User: Which surface does this nanobody cover on its target, the phage-derived Gp49-like protein from Bacteroidota?

Target sequence: MNESSDVRKVIIFGEHFWEFYNAQTPKIKERINWTIKLIKTVERVPTKYLKNITGTTLYEMRMISGTNIYRIFCFFDKGKLVVVLNGFQKKSQKTPKNEIKLAEKLQKQYYDEQN

Starting nanobody: QVQLVESGGGLVQAGGSLRLSCAASGRTLRVSHMGWFRQAQGKEREFVATIETLLLNTYYTNSVKGRFTISRDDATNTVYLQMNSLKPEDTAIYYCAARKYSRGFPVDLLDKYDYWGQGTQVTVSS

Model: It covers a strand running from the target's Lys9 to Ile12, the loop residue Phe13, and a helix bearing Glu15, Trp18, Glu19, Tyr21 and Asn22. It also reaches the helical residues Ile36 and Tyr110. Numbering is sequential along each chain, with no antibody scheme. All structures and binding effects here are computed estimates, untested by experiment.

User: What does the nanobody mutation p.Leu55Ser do in the opening round?

Model: Predicted binding is sharply reduced. Leu55, in CDR2, rests against the target's Val10, Ile11, Ile12 and Ile36, whereas the serine variant has no reliable placement. Small, polar serine probably cannot cover that hydrophobic patch.

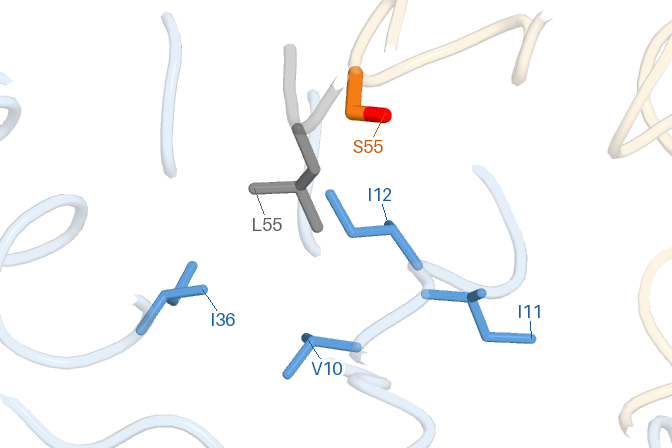
Position 55 in p.Leu55Ser beside Val10, Ile11, Ile12 and Ile36, with the old side chain gray, the new orange and target residues blue. Throughout, dashed lines are the polar contacts of just the one model drawn; the text counts only contacts that most of the models share.

User: And p.Tyr101Glu?

Model: It is a far poorer predicted binder. This CDR3 tyrosine lies against the target's Glu15, Trp18 and Glu19, and no dependable pose emerges with glutamate. Losing the ring and adding negative charge beside two acids could both contribute.

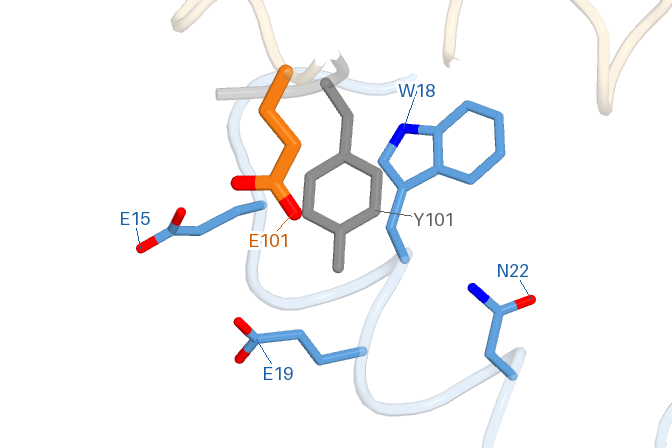
p.Tyr101Glu overlaid on the earlier pose, with target Glu15, Trp18, Glu19 and Asn22.

User: How about p.Leu54Met?

Model: The calculation strongly disfavors it. Leu54, in CDR2, nestles among the target's Ile12, Trp18 and Tyr21, but methionine leaves the docking uncertain. Both are hydrophobic, so leucine's branched shape may matter.

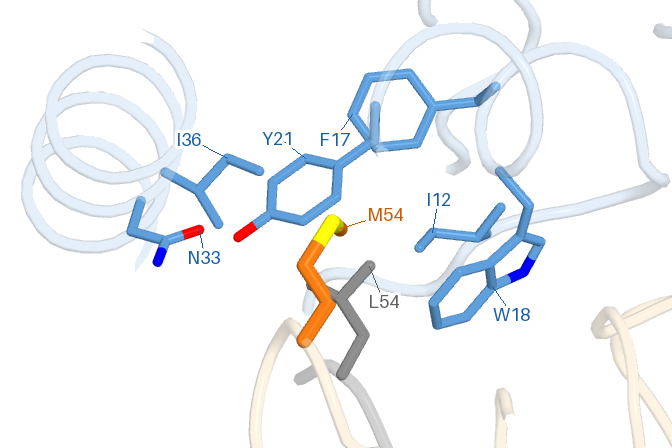
p.Leu54Met with target Ile12, Trp18 and Tyr21 among the residues drawn.

User: What happens with p.Glu52Leu + p.Leu54Ile?

Model: The pair is predicted to destabilize the complex greatly. CDR2's Glu52 and Leu54 both lean on the target's Trp18, and the variant has no trustworthy pose. This round cannot separate their effects.

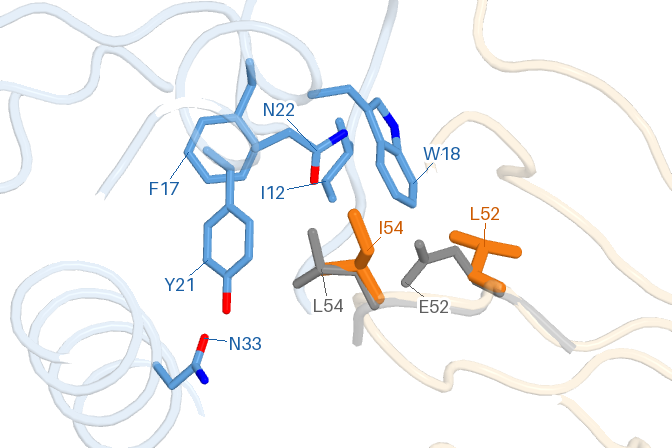
p.Glu52Leu + p.Leu54Ile overlaid on the earlier pose, near target Ile12, Trp18 and Tyr21.

User: What about p.Glu52Asp?

Model: It is predicted to bind much more weakly. Aspartate keeps the charge but is one carbon shorter, and the complex is no longer modeled convincingly. Glutamate's length may be needed to lie against the target's Trp18.

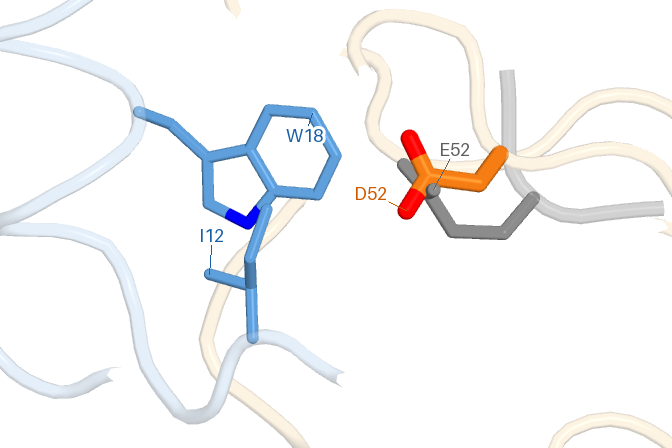
p.Glu52Asp beside target Ile12 and Trp18.

User: And p.Phe105Arg?

Model: This is a better predicted binder and becomes the current lead. Phe105, in CDR3, contacts the target's Ile11, Phe13 and Tyr110. Arginine gives up Ile11, keeps the other two, reaches Glu113 and Gln114, and hydrogen-bonds to Tyr110's backbone. Its long chain and charged tip seem suited to a site where aromatic rings meet polar groups.

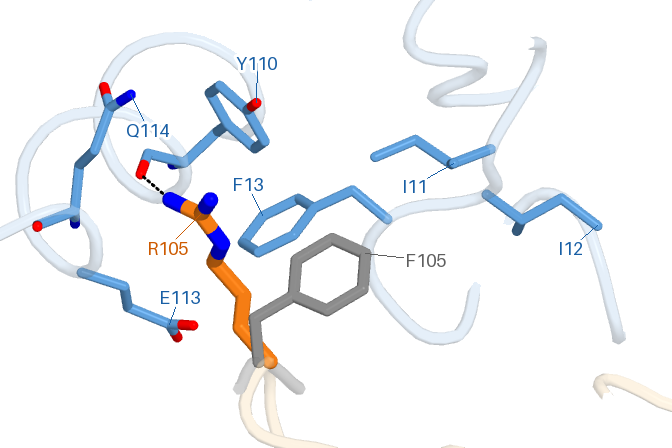
p.Phe105Arg with target Ile11, Phe13, Tyr110, Glu113 and Gln114.

User: What does p.Glu52Leu do alone on the current lead?

Model: Predicted binding falls steeply. Glu52's contact with the target's Trp18 gives way to an unresolved pose. Since aspartate is also disfavored, the position may need glutamate's reach and polarity together.

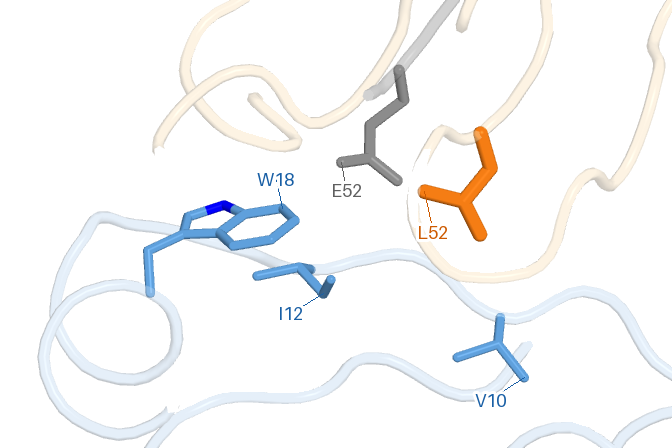
p.Glu52Leu beside target Val10, Ile12 and Trp18.

User: How does p.Leu54Arg fare?

Model: It is heavily disfavored by the calculation, with no credible binding arrangement. A long, charged side chain probably fits badly in leucine's space among the target's Ile12, Trp18 and Tyr21.

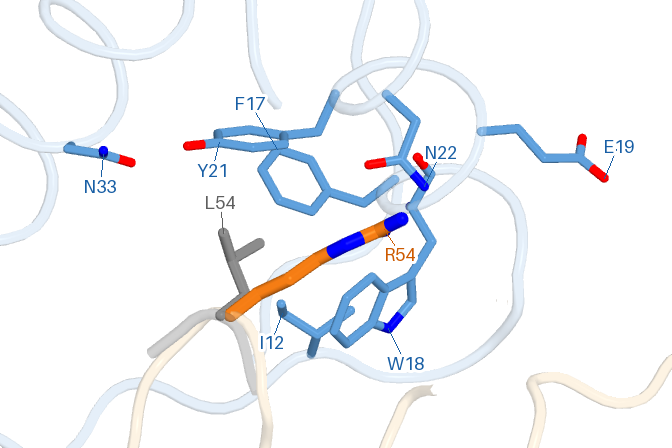
p.Leu54Arg overlaid on the earlier pose, near target Ile12, Trp18 and Tyr21.

User: And p.Ser32Ile + p.Glu52Phe?

Model: Together they make a much poorer predicted binder. Ser32, in CDR1, and Glu52 both touch the target's Trp18, and their replacements yield no settled pose. Extra bulk may crowd the tryptophan, though neither mutation is isolated.

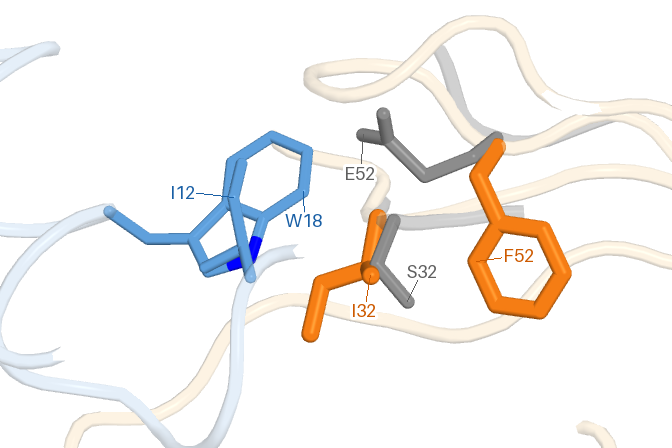
p.Ser32Ile + p.Glu52Phe overlaid on the earlier pose, with target Ile12 and Trp18.

User: What about p.Tyr59Asp + p.Arg105Met?

Model: Predicted binding is reduced. CDR2's Tyr59 only grazes the target's Lys9 and Ile11, and aspartate grazes just Lys9. Met105 also merely brushes Lys9, losing arginine's backbone hydrogen bond and its contacts with Phe13, Tyr110, Glu113 and Gln114. That loss is a plausible cause, but the two changes come together.

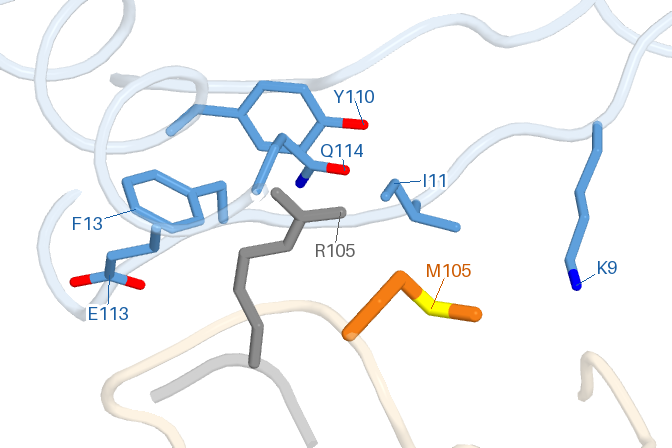
p.Arg105Met with target Lys9, Phe13, Tyr110, Glu113 and Gln114.

User: And p.Leu29Glu?

Model: The variant is predicted to bind more tightly and takes over as the current lead. This CDR1 position keeps its backbone hydrogen bond to the target's Asn22 but stops packing against it, while Arg105 loses contact with Glu113. These contacts do not explain the gain.

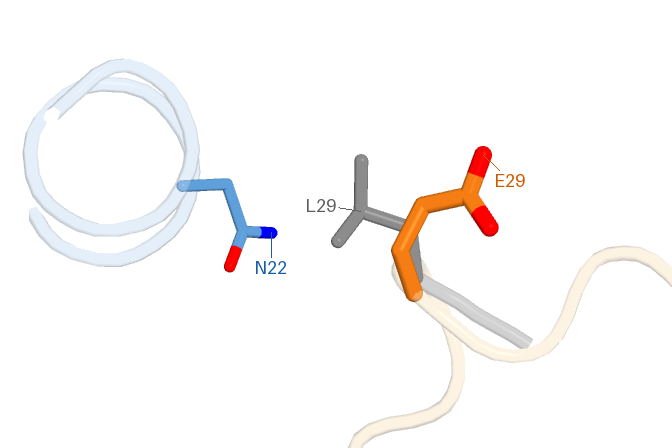
p.Leu29Glu beside target Asn22.

User: What comes of p.Leu56Gly + p.Leu110Ala?

Model: The calculation favors the pair, so both join the current lead. Neither nanobody position, 56 in CDR2 or 110 in CDR3, touches the target consistently before or after. Elsewhere, Arg105 gains a salt bridge to the target's Glu113. The smaller residues may let the loops settle differently, but neither can be credited individually.

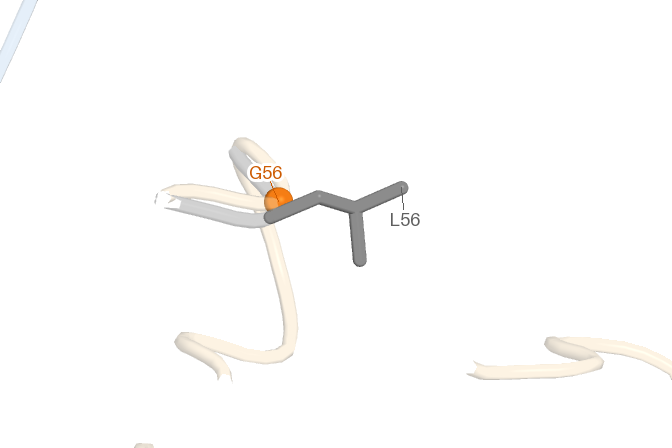
p.Leu56Gly, with no target residue near enough to draw.

User: How about p.Leu54Ile + p.Ser102Gly?

Model: The predicted complex is greatly destabilized. Ile54 retains leucine's contacts with the target's Ile12, Trp18 and Tyr21, while CDR3 position 102 shifts from skimming Glu15 to skimming Gly14. Arg105 trades its Glu113 salt bridge for plain contact and gains a hydrogen bond to Tyr110. These modest shifts do not readily explain so large a drop. Altered branching or a looser loop could be responsible.

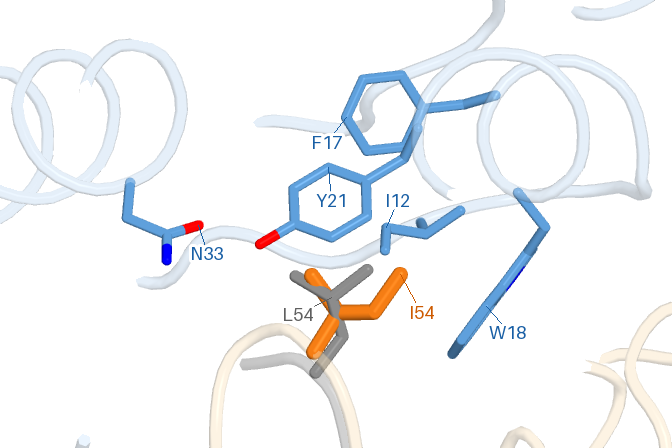
p.Leu54Ile near target Ile12, Trp18 and Tyr21.

User: And p.Leu54Gln?

Model: Far weaker binding is predicted, and the nanobody cannot be placed with confidence. Glutamine brings a polar amide to the target's Ile12, Trp18 and Tyr21. Like methionine and arginine, it also lacks leucine's compact, forked hydrocarbon tip.

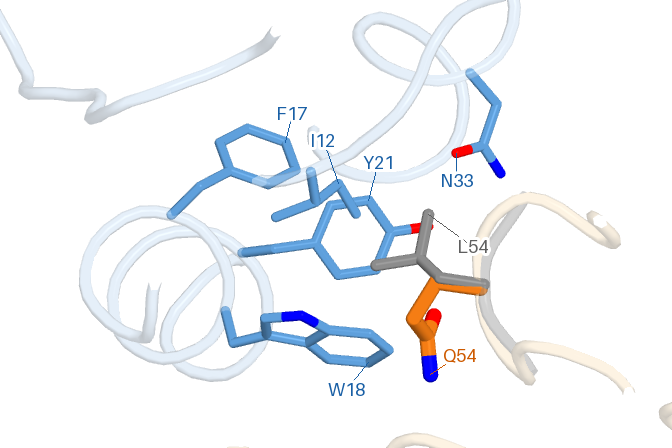
p.Leu54Gln overlaid on the earlier pose, near target Ile12, Trp18 and Tyr21.

User: What does p.Val31Ile do?

Model: Predicted binding is essentially unchanged, so the current lead keeps valine. Either residue at this CDR1 position only brushes the target's Trp18, so the extra carbon probably has little to engage.

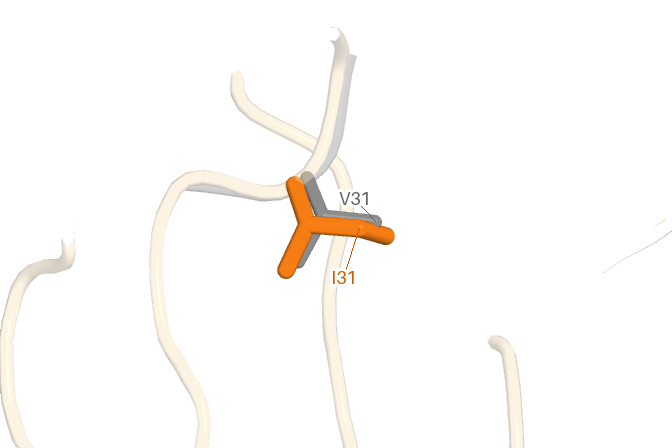
p.Val31Ile, with no target residue close enough to show.

User: And p.Thr53Pro + p.Lys100Leu?

Model: This is a far poorer predicted binder. CDR2 position 53 loses its faint touch on the target's Trp18, and CDR3 position 100 has no lasting target contact either way. Tyr59 now rests on the target's Lys9, while Arg105 gains a hydrogen bond to Tyr110 and loses its Glu113 salt bridge. Proline might distort the loop carrying Leu54 and Leu55, but its effect is not isolated.

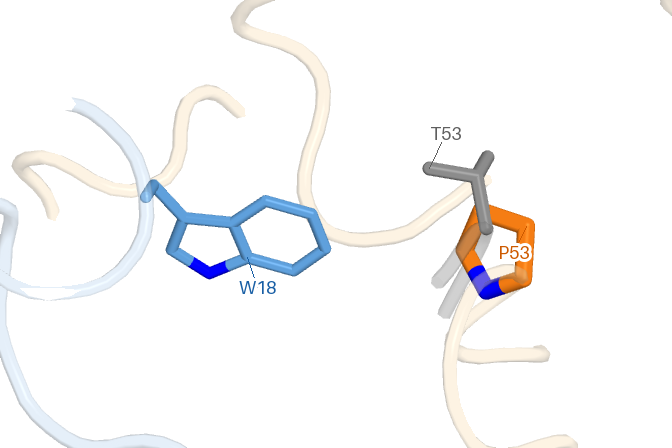
p.Thr53Pro beside target Trp18.

User: Which design comes out best overall?

Model: The one carrying p.Leu29Glu + p.Leu56Gly + p.Phe105Arg + p.Leu110Ala. It is a far better predicted binder than the start, with a confidently modeled interface.

Its sequence is: QVQLVESGGGLVQAGGSLRLSCAASGRTERVSHMGWFRQAQGKEREFVATIETLLGNTYYTNSVKGRFTISRDDATNTVYLQMNSLKPEDTAIYYCAARKYSRGRPVDLADKYDYWGQGTQVTVSS

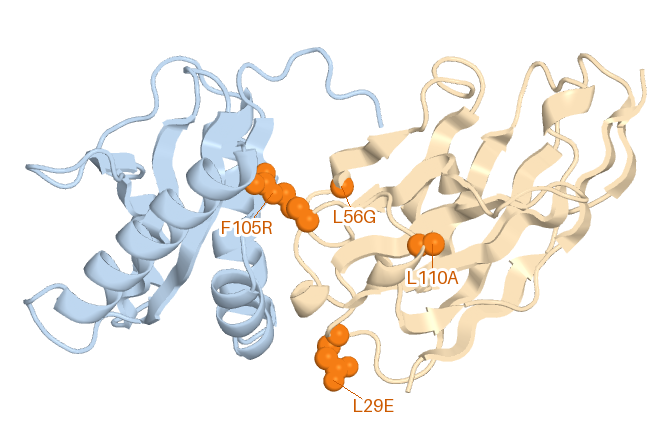
The whole final complex, with the target pale blue, the nanobody pale orange and side chains differing from the start as orange spheres.

User: So what does this target want from a binder?

Model: The predictions favor closely fitted leucines in CDR2: Leu54 among the target's Ile12, Trp18 and Tyr21, and Leu55 over Val10, Ile11, Ile12 and Ile36. Around the target's Trp18, they favor keeping full-length Glu52 and aromatic Tyr101, which also covers Glu15 and Glu19. The nanobody's small Ser32 touches Trp18 too, and its Asn57 lies against Lys9 and hydrogen-bonds to Val10's backbone, though neither is varied alone.

At nanobody position 105, the calculation prefers arginine, which can lie along the target's Phe13 and Tyr110 and pair with Glu113. It also favors Glu29, whose backbone bonds to the target's Asn22, and the small pair Gly56 and Ala110 away from the contact surface, for less clear reasons.

The predictions argue against a small polar residue at 55, an acid at 101, and replacing Glu52 or Leu54, even with chemically similar side chains.